# Substitutions in a minibinder against a bacterial four helix bundle protein

The target is a bacterial four helix bundle protein: MAYLRMEDTDVYLRATKLSNLAYGIVGAWEFLPQRTVGIQLVRALDSIGANLVEGDGRETRADGVRFLVMARASARESRHWLGVARDRALINEPEASQMNEEITVVGKMVSKMIEVRKATRAVREETASYDPLKSVG

The starting minibinder is: DDEVDEFADEAEDFIVRNFGVQGDDDLKKLASLYREFVDPLRKADNPGDAREAFREFMEKAKILLRDR

Computed backbone of the complex, before any changes:
């Protein structure tokens, strides 16, 4: 089964493309900003995809919402470090604006995945309590 | 029973993996489709019936996603 693995999803591909873009940008920075702000920005962005994949495993399925929440938190952290990079003139405004918009898109996509997971778990719990009293027929 | 849970897990994962797009209409449609799938899955008397319910869910879900 499975037309898509998590690594094939739009949210994962966007997150990894974004982290790869940041990696290239940070790679051109001077030593101090690269080793401080740069490391934090790239790690936060890489953590989005890492958390998405971690939450996708069968053995961690019960914790899937938690890993999605952590992926969203990583997106929020990356916005913070992008802001620091912008304030220190390490990223030009077009790049910063583009990355900020993409972080927002990814965060919204992860929020949607959280809602889907919660909704399907709610249905599953409702039907697991399914009972002859409810199903006369 | 483990097979019922496995099919429910696979359907849930499929829905989650294929939704990272915006739009509450997509969420509602897939949640509704998932609910329609789980009822016959829970009523299945054997693995064959459960597999058929899952197959029908997947066919409907693929059509819904293709029409996005």
């Amino acid at each position: 089964m499975a037309y898509l693995r998590m690594e094939d999803t739009d949210v994962y591909l966007r997150a990894t493309k974004l982290s790869n873009l940041a990696y290239g940008i940070v790679g051109a920075w001077e030593f101090l900003p690269q080793r401080t702000v740069g490391i934090q920005l790239v790690r936060a962005l890489d953590s989005i995809g890492a958390n998405l994949v971690e939450g996708d495993g069968r053995e961690t399925r019960a914790d899937g919402v938690r890993f999605l929440v952590m992926a969203r938190a990583s997106a929020r952290e990356s916005r913070h470090w992008l802001g620091v990079a912008r304030d220190r003139a390490l990223i030009n405004e077009p790049e910063a604006s583009q990355m900020n918009e993409e972080i927002t898109v990814v965060g919204k996509m992860v929020s949607k995945m959280i809602e889907v997971r919660k909704a399907t778990r709610a249905v599953r719990e409702e039907t697991a309590s399914y009972d002859p009293l409810k199903s006369v027929g | 029973d483990d097979e019922v849970d496995e099919f429910a897990d696979e359907a849930e994962d499929f829905i989650v993996r294929n939704f990272g797009v915006q739009g509450d209409d997509d969420l509602k449609k897939l949640a509704s489709l998932y609910r329609e799938f789980v009822d016959p899955l829970r009523k299945a008397d054997n693995p064959g019936d459960a597999r058929e319910a899952f197959r029908e869910f997947m066919e409907k879900a693929k059509i819904l996603l293709r029409d996005r």

All structures and binding effects here, however plausible, are computed rather than measured.

Design 1. After V16L + M58R, the binder is predicted to bind more loosely than the baseline, the best design so far. Binder Val16 sits against the target's Met113, Val116 and Arg117, while binder Met58 only grazes target Met1. Leucine may crowd the valine's site, but the variant cannot be placed reliably and either substitution could be responsible.

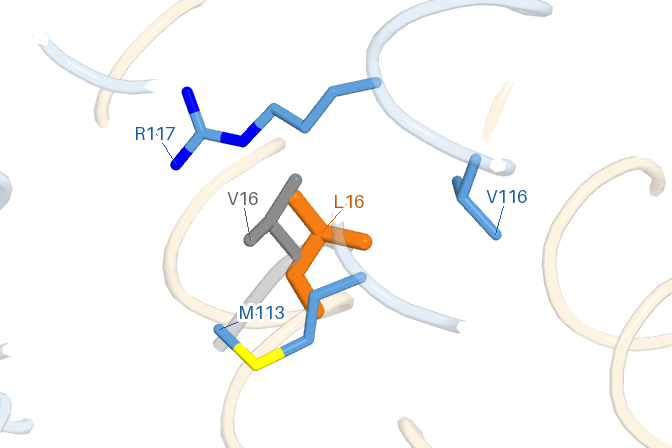
V16L beside target Met113, Val116 and Arg117, with the old side chain gray, the new one orange and target residues blue. Only one of the repeated predictions is pictured each time, with dashes for its possible hydrogen bonds; the text follows the consensus of the predictions, so the two can differ.

Design 2. Assuming the binder acquires F14L + R35Y + F54L, the modelled complex is less stable, and its arrangement is uncertain. Tyrosine cannot keep the salt bridge from Arg35, on the binder's second helix, to target Glu126. The leucines also shrink side chains that touch target Met1 and, lightly, Tyr3.

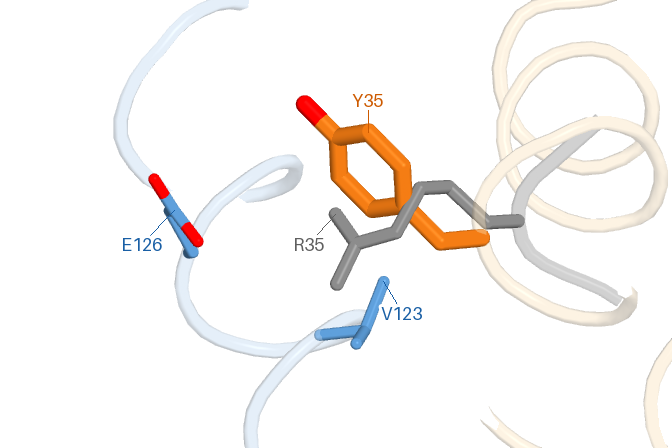
R35Y beside target Val123 and Glu126.

Design 3. The E12M + R17E change seems to hurt predicted binding, leaving no dependable pose. Both positions lie on the binder's first helix. Methionine gives up Glu12's salt bridges to target Arg117, Arg121 and Arg124. Glutamate replaces Arg17, the partner of target Asp56, and may repel that residue.

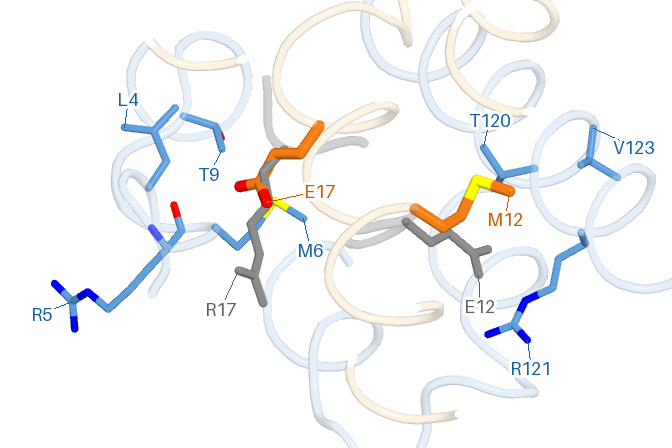
E12M + R17E overlaid on the earlier pose, with target residues including Leu4, Thr9, Thr120 and Arg121.

Design 4. It seems that the D5S + E6D + D39Y variant binds less strongly than the baseline in the model, which cannot settle its position. Serine removes the charge pairing binder Asp5 with target Arg124, and aspartate shortens Glu6's reach toward target Arg58. Tyrosine adds bulk near target Thr127. Their separate effects are unknown.

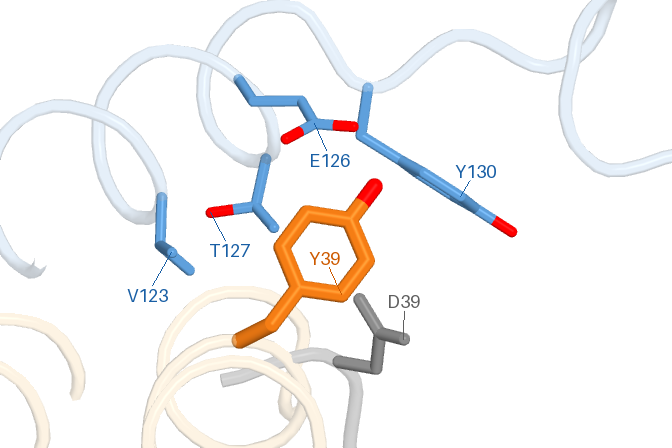
D39Y overlaid on the earlier pose, near target Val123, Glu126, Thr127 and Tyr130.

Design 5. Binding to the target under E12D + F14M + R42E is predicted to be impaired. Binder position 12 keeps its charge on a shorter side chain, and position 14 loses its ring. Replacing Arg42 might be expected to relieve repulsion from target Arg124, yet no trustworthy pose emerges, so contacts cannot identify the cause.

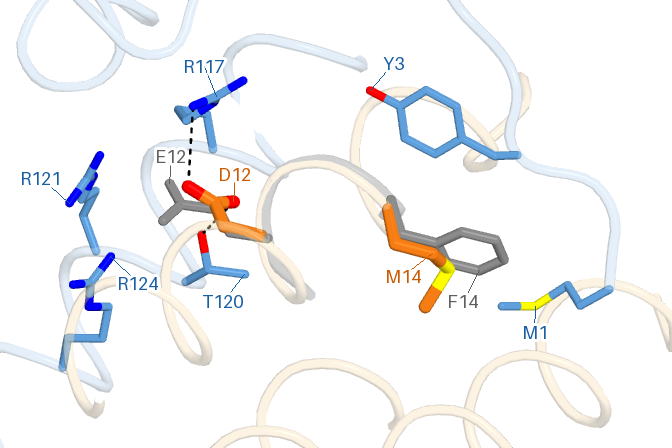
E12D + F14M with target Met1, Tyr3, Arg117, Thr120, Arg121 and Arg124.

Design 6. After G20S + F54Y + K62L, the binder likely binds more loosely, and its computed placement is doubtful. Gly20 lies in a binder loop that brushes target Met109 and Met113, and Lys62 has no lasting contact. Tyrosine adds a hydroxyl where Phe54 meets target Met1, possibly a poor match for that nonpolar neighbor.

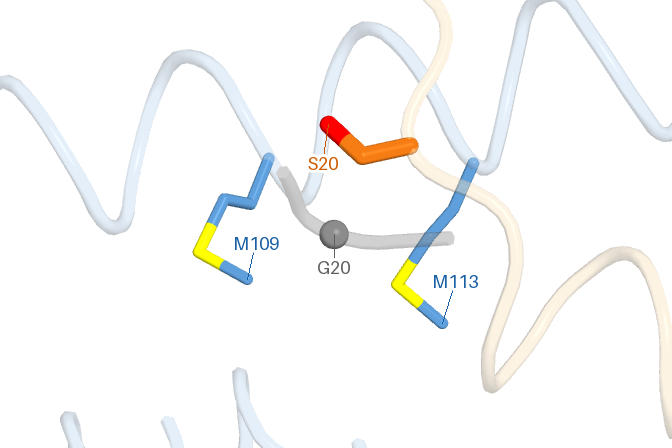
G20S near target Met109 and Met113.

Design 7. Assuming the binder acquires F14H + G23A + Y34V, the complex is expected to be less stable, with no reliable geometry. Binder Phe14 and Gly23 make only glancing contacts, but Tyr34 rests on target Thr120 and Val123. Valine probably leaves a gap there, although its effect is not isolated.

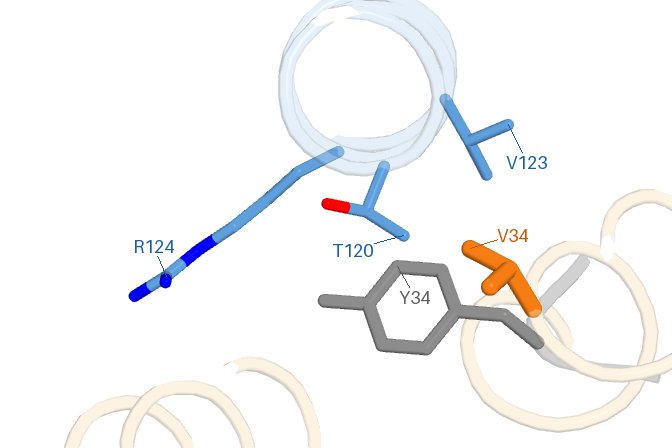
Y34V overlaid on the earlier pose, beside target Thr120, Val123 and Arg124.

Design 8. The D39I change seems to do little to predicted binding. Isoleucine packs against target Thr127, which aspartate only skimmed. The binder shifts, bringing its Phe14 onto target Ala2 and Leu4 while its Asp5 and Asp9 lose salt bridges to target Arg124. Gains and losses may cancel, and the starting design remains the baseline.

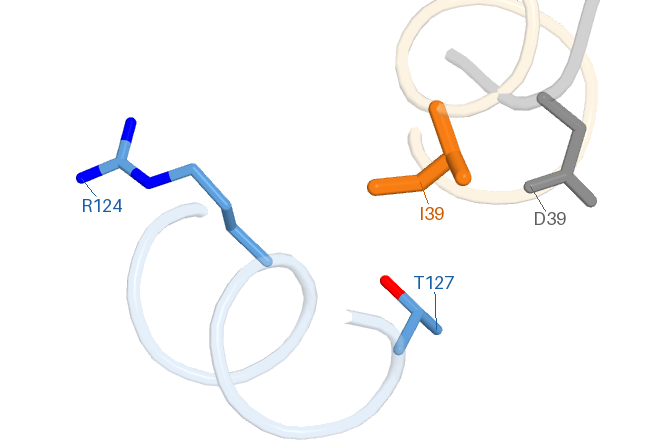
D39I near target Arg124 and Thr127, with the old binder overlaid on the new pose.

Design 9. It seems that the E12Q variant binds less strongly than the baseline in the prediction, and its pose is unresolved. Glutamine nearly matches glutamate in shape but lacks its charge. This single substitution suggests that the target's Arg117, Arg121 and Arg124 favor an acid at binder position 12.

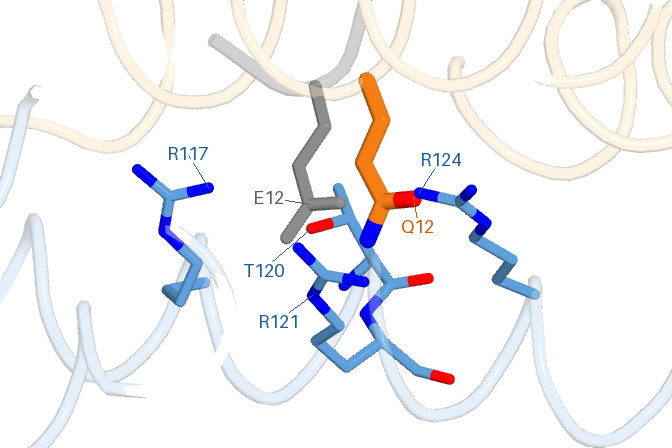
E12Q overlaid on the earlier pose, among target Arg117, Thr120, Arg121 and Arg124.

Design 10. Binding to the target under E12D + D39I is predicted to improve. Binder Asp12 keeps the hydrogen bond to target Thr120, though not the glutamate's salt bridges. Ile39 packs against target Thr127 and Tyr130, and binder Arg42 gains hydrogen bonds to Thr127 and the Arg124 backbone. Since D39I alone was neutral, the shorter acid appears to help in its company, perhaps by letting the helices settle differently. Both substitutions enter the baseline.

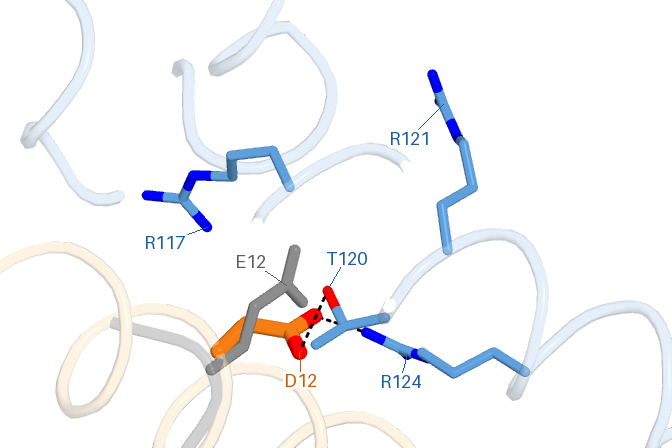
E12D among target Arg117, Thr120, Arg121 and Arg124.

Design 11. After A31L, the binder is predicted to bind tighter. Alanine on the binder's second helix scarcely reaches target Val123, whereas leucine packs against target Ala119. Filling the space over this small nonpolar residue plausibly outweighs the loss of hydrogen bonds from binder Asp12 to Thr120 and from Arg42 to the Thr127 backbone. Leu31 is carried forward.

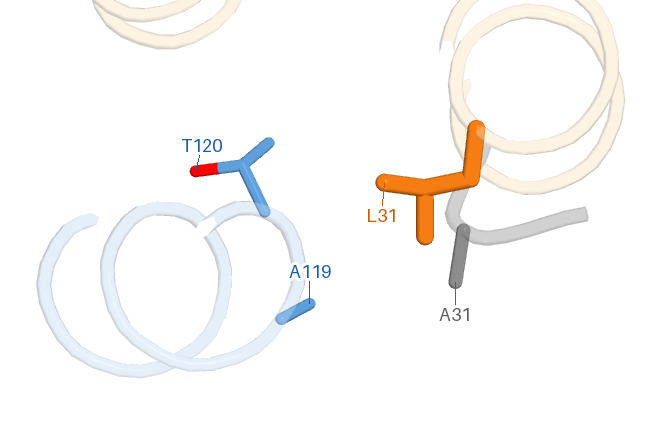
A31L beside target Ala119 and Thr120.

Design 12. Assuming the binder acquires V21G + V38T + K43N, the modelled complex is about as stable as before. Thr38 adds a hydrogen bond to target Thr127, but Gly21 gives up packing on target Met109, and position 43 stays disengaged. Binder Asp12 trades target Arg124 for Arg61 and Arg117. These exchanges may balance, and none is kept.

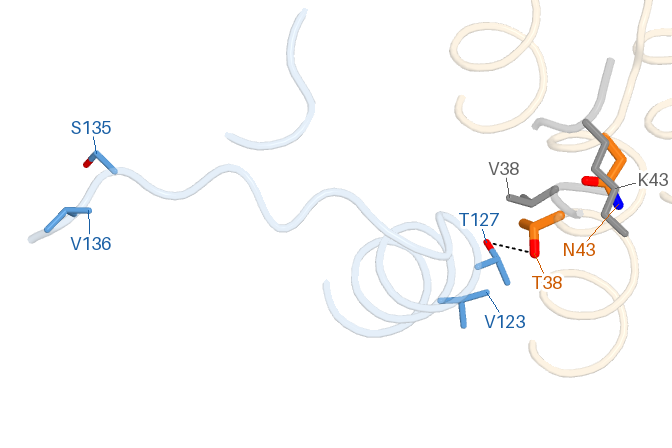
V38T + K43N with target Val123, Thr127, Ser135 and Val136.

Design 13. The K62L change seems to do nothing appreciable to predicted binding. Neither side chain on the binder's third helix holds a contact with the target, so the added hydrophobic surface has no evident partner. Lys62 stays.

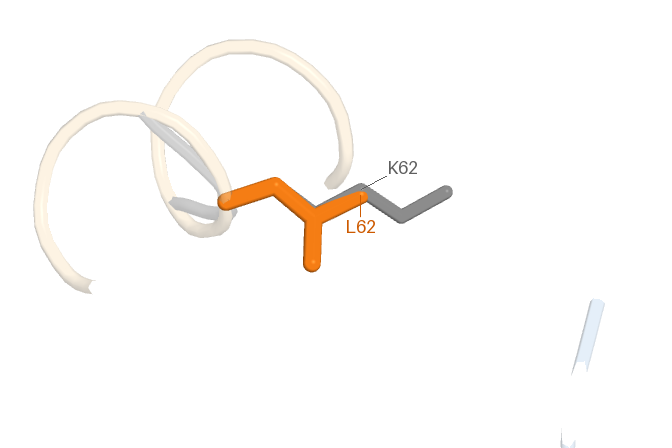
K62L with the old binder overlaid on the new pose and no target residue close enough to draw.

Design 14. It seems that the I39L variant binds about as strongly as the baseline in the model. Binder Ile39, which now leans on target Tyr130, gives way to a leucine against Thr127. The site apparently accepts either branched shape, and isoleucine is retained.

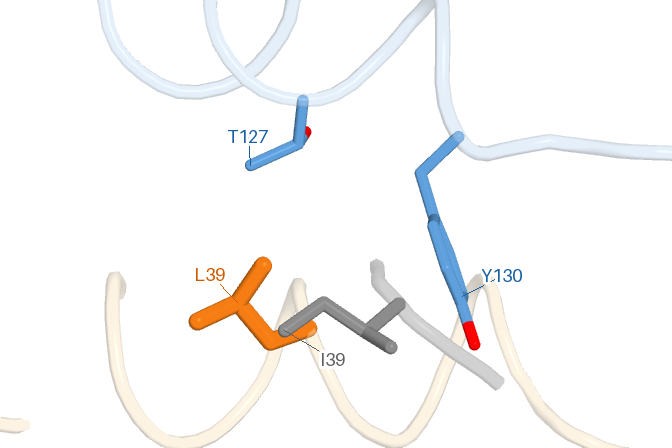
I39L beside target Thr127 and Tyr130.

Design 15. Binding to the target under A8S is predicted to be preserved. Serine on the binder's first helix touches target Arg124 as alanine does, suggesting that either small residue fits. Binder Asp12 regains its hydrogen bond to target Thr120, while Arg17 gains one to target Tyr3 but leaves Arg5. The baseline is unchanged.

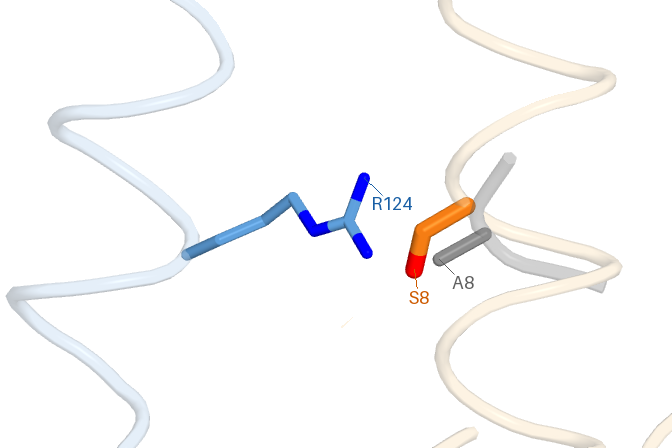
A8S beside target Arg124.

Design 16. After L64E, the binder is expected to bind tighter. Neither residue at this third-helix position steadily touches the target, so local contacts do not explain the gain. Elsewhere, binder Asp13 and Arg17 form hydrogen bonds to the backbone of target Gly57 and Tyr3, and Phe14 meets Leu4, while binder Asp5, Ala8 and Asp9 lose interactions with Arg124. The effect may be indirect, and Glu64 joins the baseline.

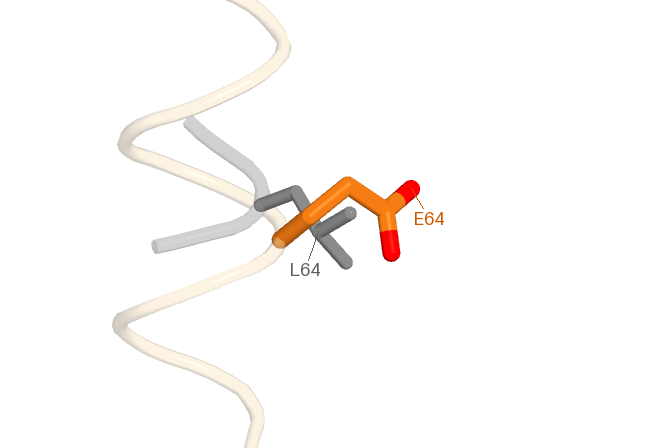
L64E, with no target residue close enough to draw.

Design 17. Assuming the binder acquires D13A + R17Q + K43Q, the predicted complex is far less stable. Ala13 loses the salt bridge to target Arg117 and the hydrogen bond to Gly57. Gln17 still reaches target Met6, Thr9 and Asp56, but abandons Tyr3, Leu4 and Arg5, and binder Phe14 and Asn18 let go of Ala2. Position 43 remains marginal. A weaker hold on the target's N-terminal segment probably contributes, and the variant is dropped.

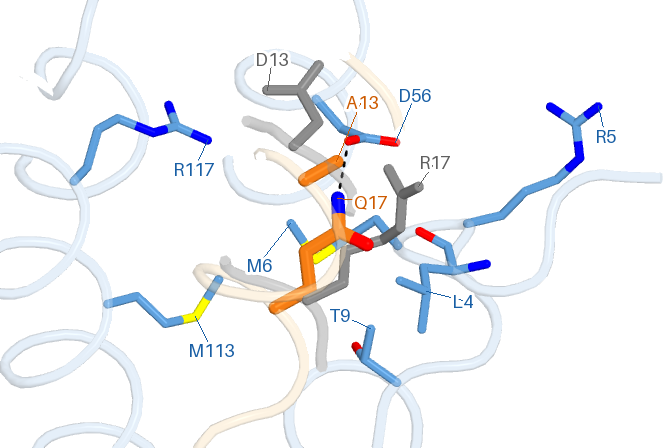
D13A + R17Q with target Leu4, Arg5, Met6, Thr9, Asp56, Met113 and Arg117.

Design 18. The R17Y + G20S + L41V change seems to help predicted binding. Binder Tyr17 covers target Tyr3 through Met6 and Thr9, much as arginine did, and exchanges the Asp56 salt bridge for a hydrogen bond. A broad ring with a polar tip may suit this site, even without arginine's backbone hydrogen bonds. Ser20 only brushes target Lys112, and Val41 makes no stable contact, but no substitution can be credited separately. All three are kept.

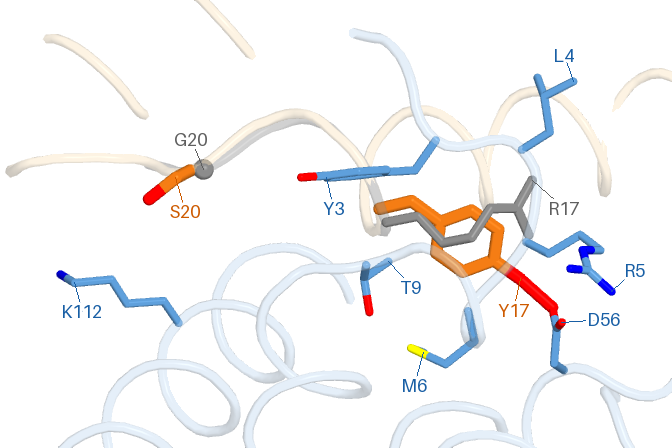
R17Y + G20S with target Tyr3, Leu4, Arg5, Met6, Thr9, Asp56 and Lys112.

The best design overall is design 18, which carries E12D + R17Y + G20S + A31L + D39I + L41V + L64E. It has a confidently modelled interface and is predicted to bind far better than the start: DDEVDEFADEADDFIVYNFSVQGDDDLKKLLSLYREFVIPVRKADNPGDAREAFREFMEKAKIELRDR

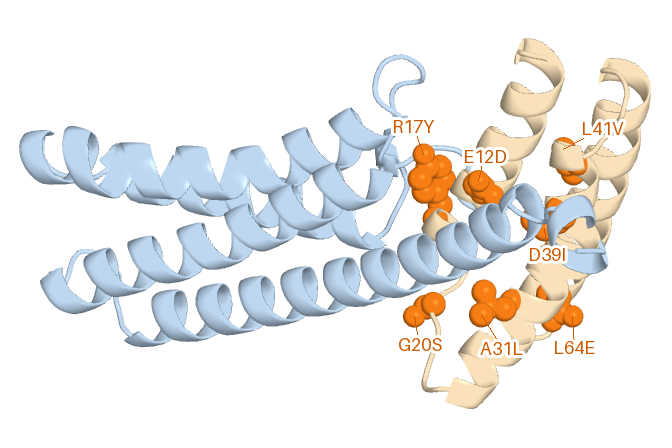
The final complex, with the target pale blue, the binder pale orange and side chains that differ from the start as orange spheres.

The predictions favor a binder whose first helix offers acids to the target's arginines: Asp9 to Arg61, Asp12 to Arg124, and Asp13 to Arg61 and Arg117. On the same helix, Val16 rests on Met113 and Arg117, while Phe14, Tyr17 and Asn18 hold the target's N-terminal segment. Position 17 appears to want a large side chain that can also donate a hydrogen bond to Asp56.

On the second helix, the predictions favor hydrophobic cover for target Ala119, Thr120, Val123 and Thr127, supplied by Leu31, Tyr34 and either isoleucine or leucine at 39, with Arg35 pairing with target Glu126. Glutamate at 64 is also favored, for reasons that remain unclear.

The clearest thing to avoid is removing the charge at binder position 12. Stripping Asp13 while shrinking position 17 gives a large predicted loss, and replacing Val16, Tyr34 or Arg35 looks risky, although those substitutions were only tested in combinations.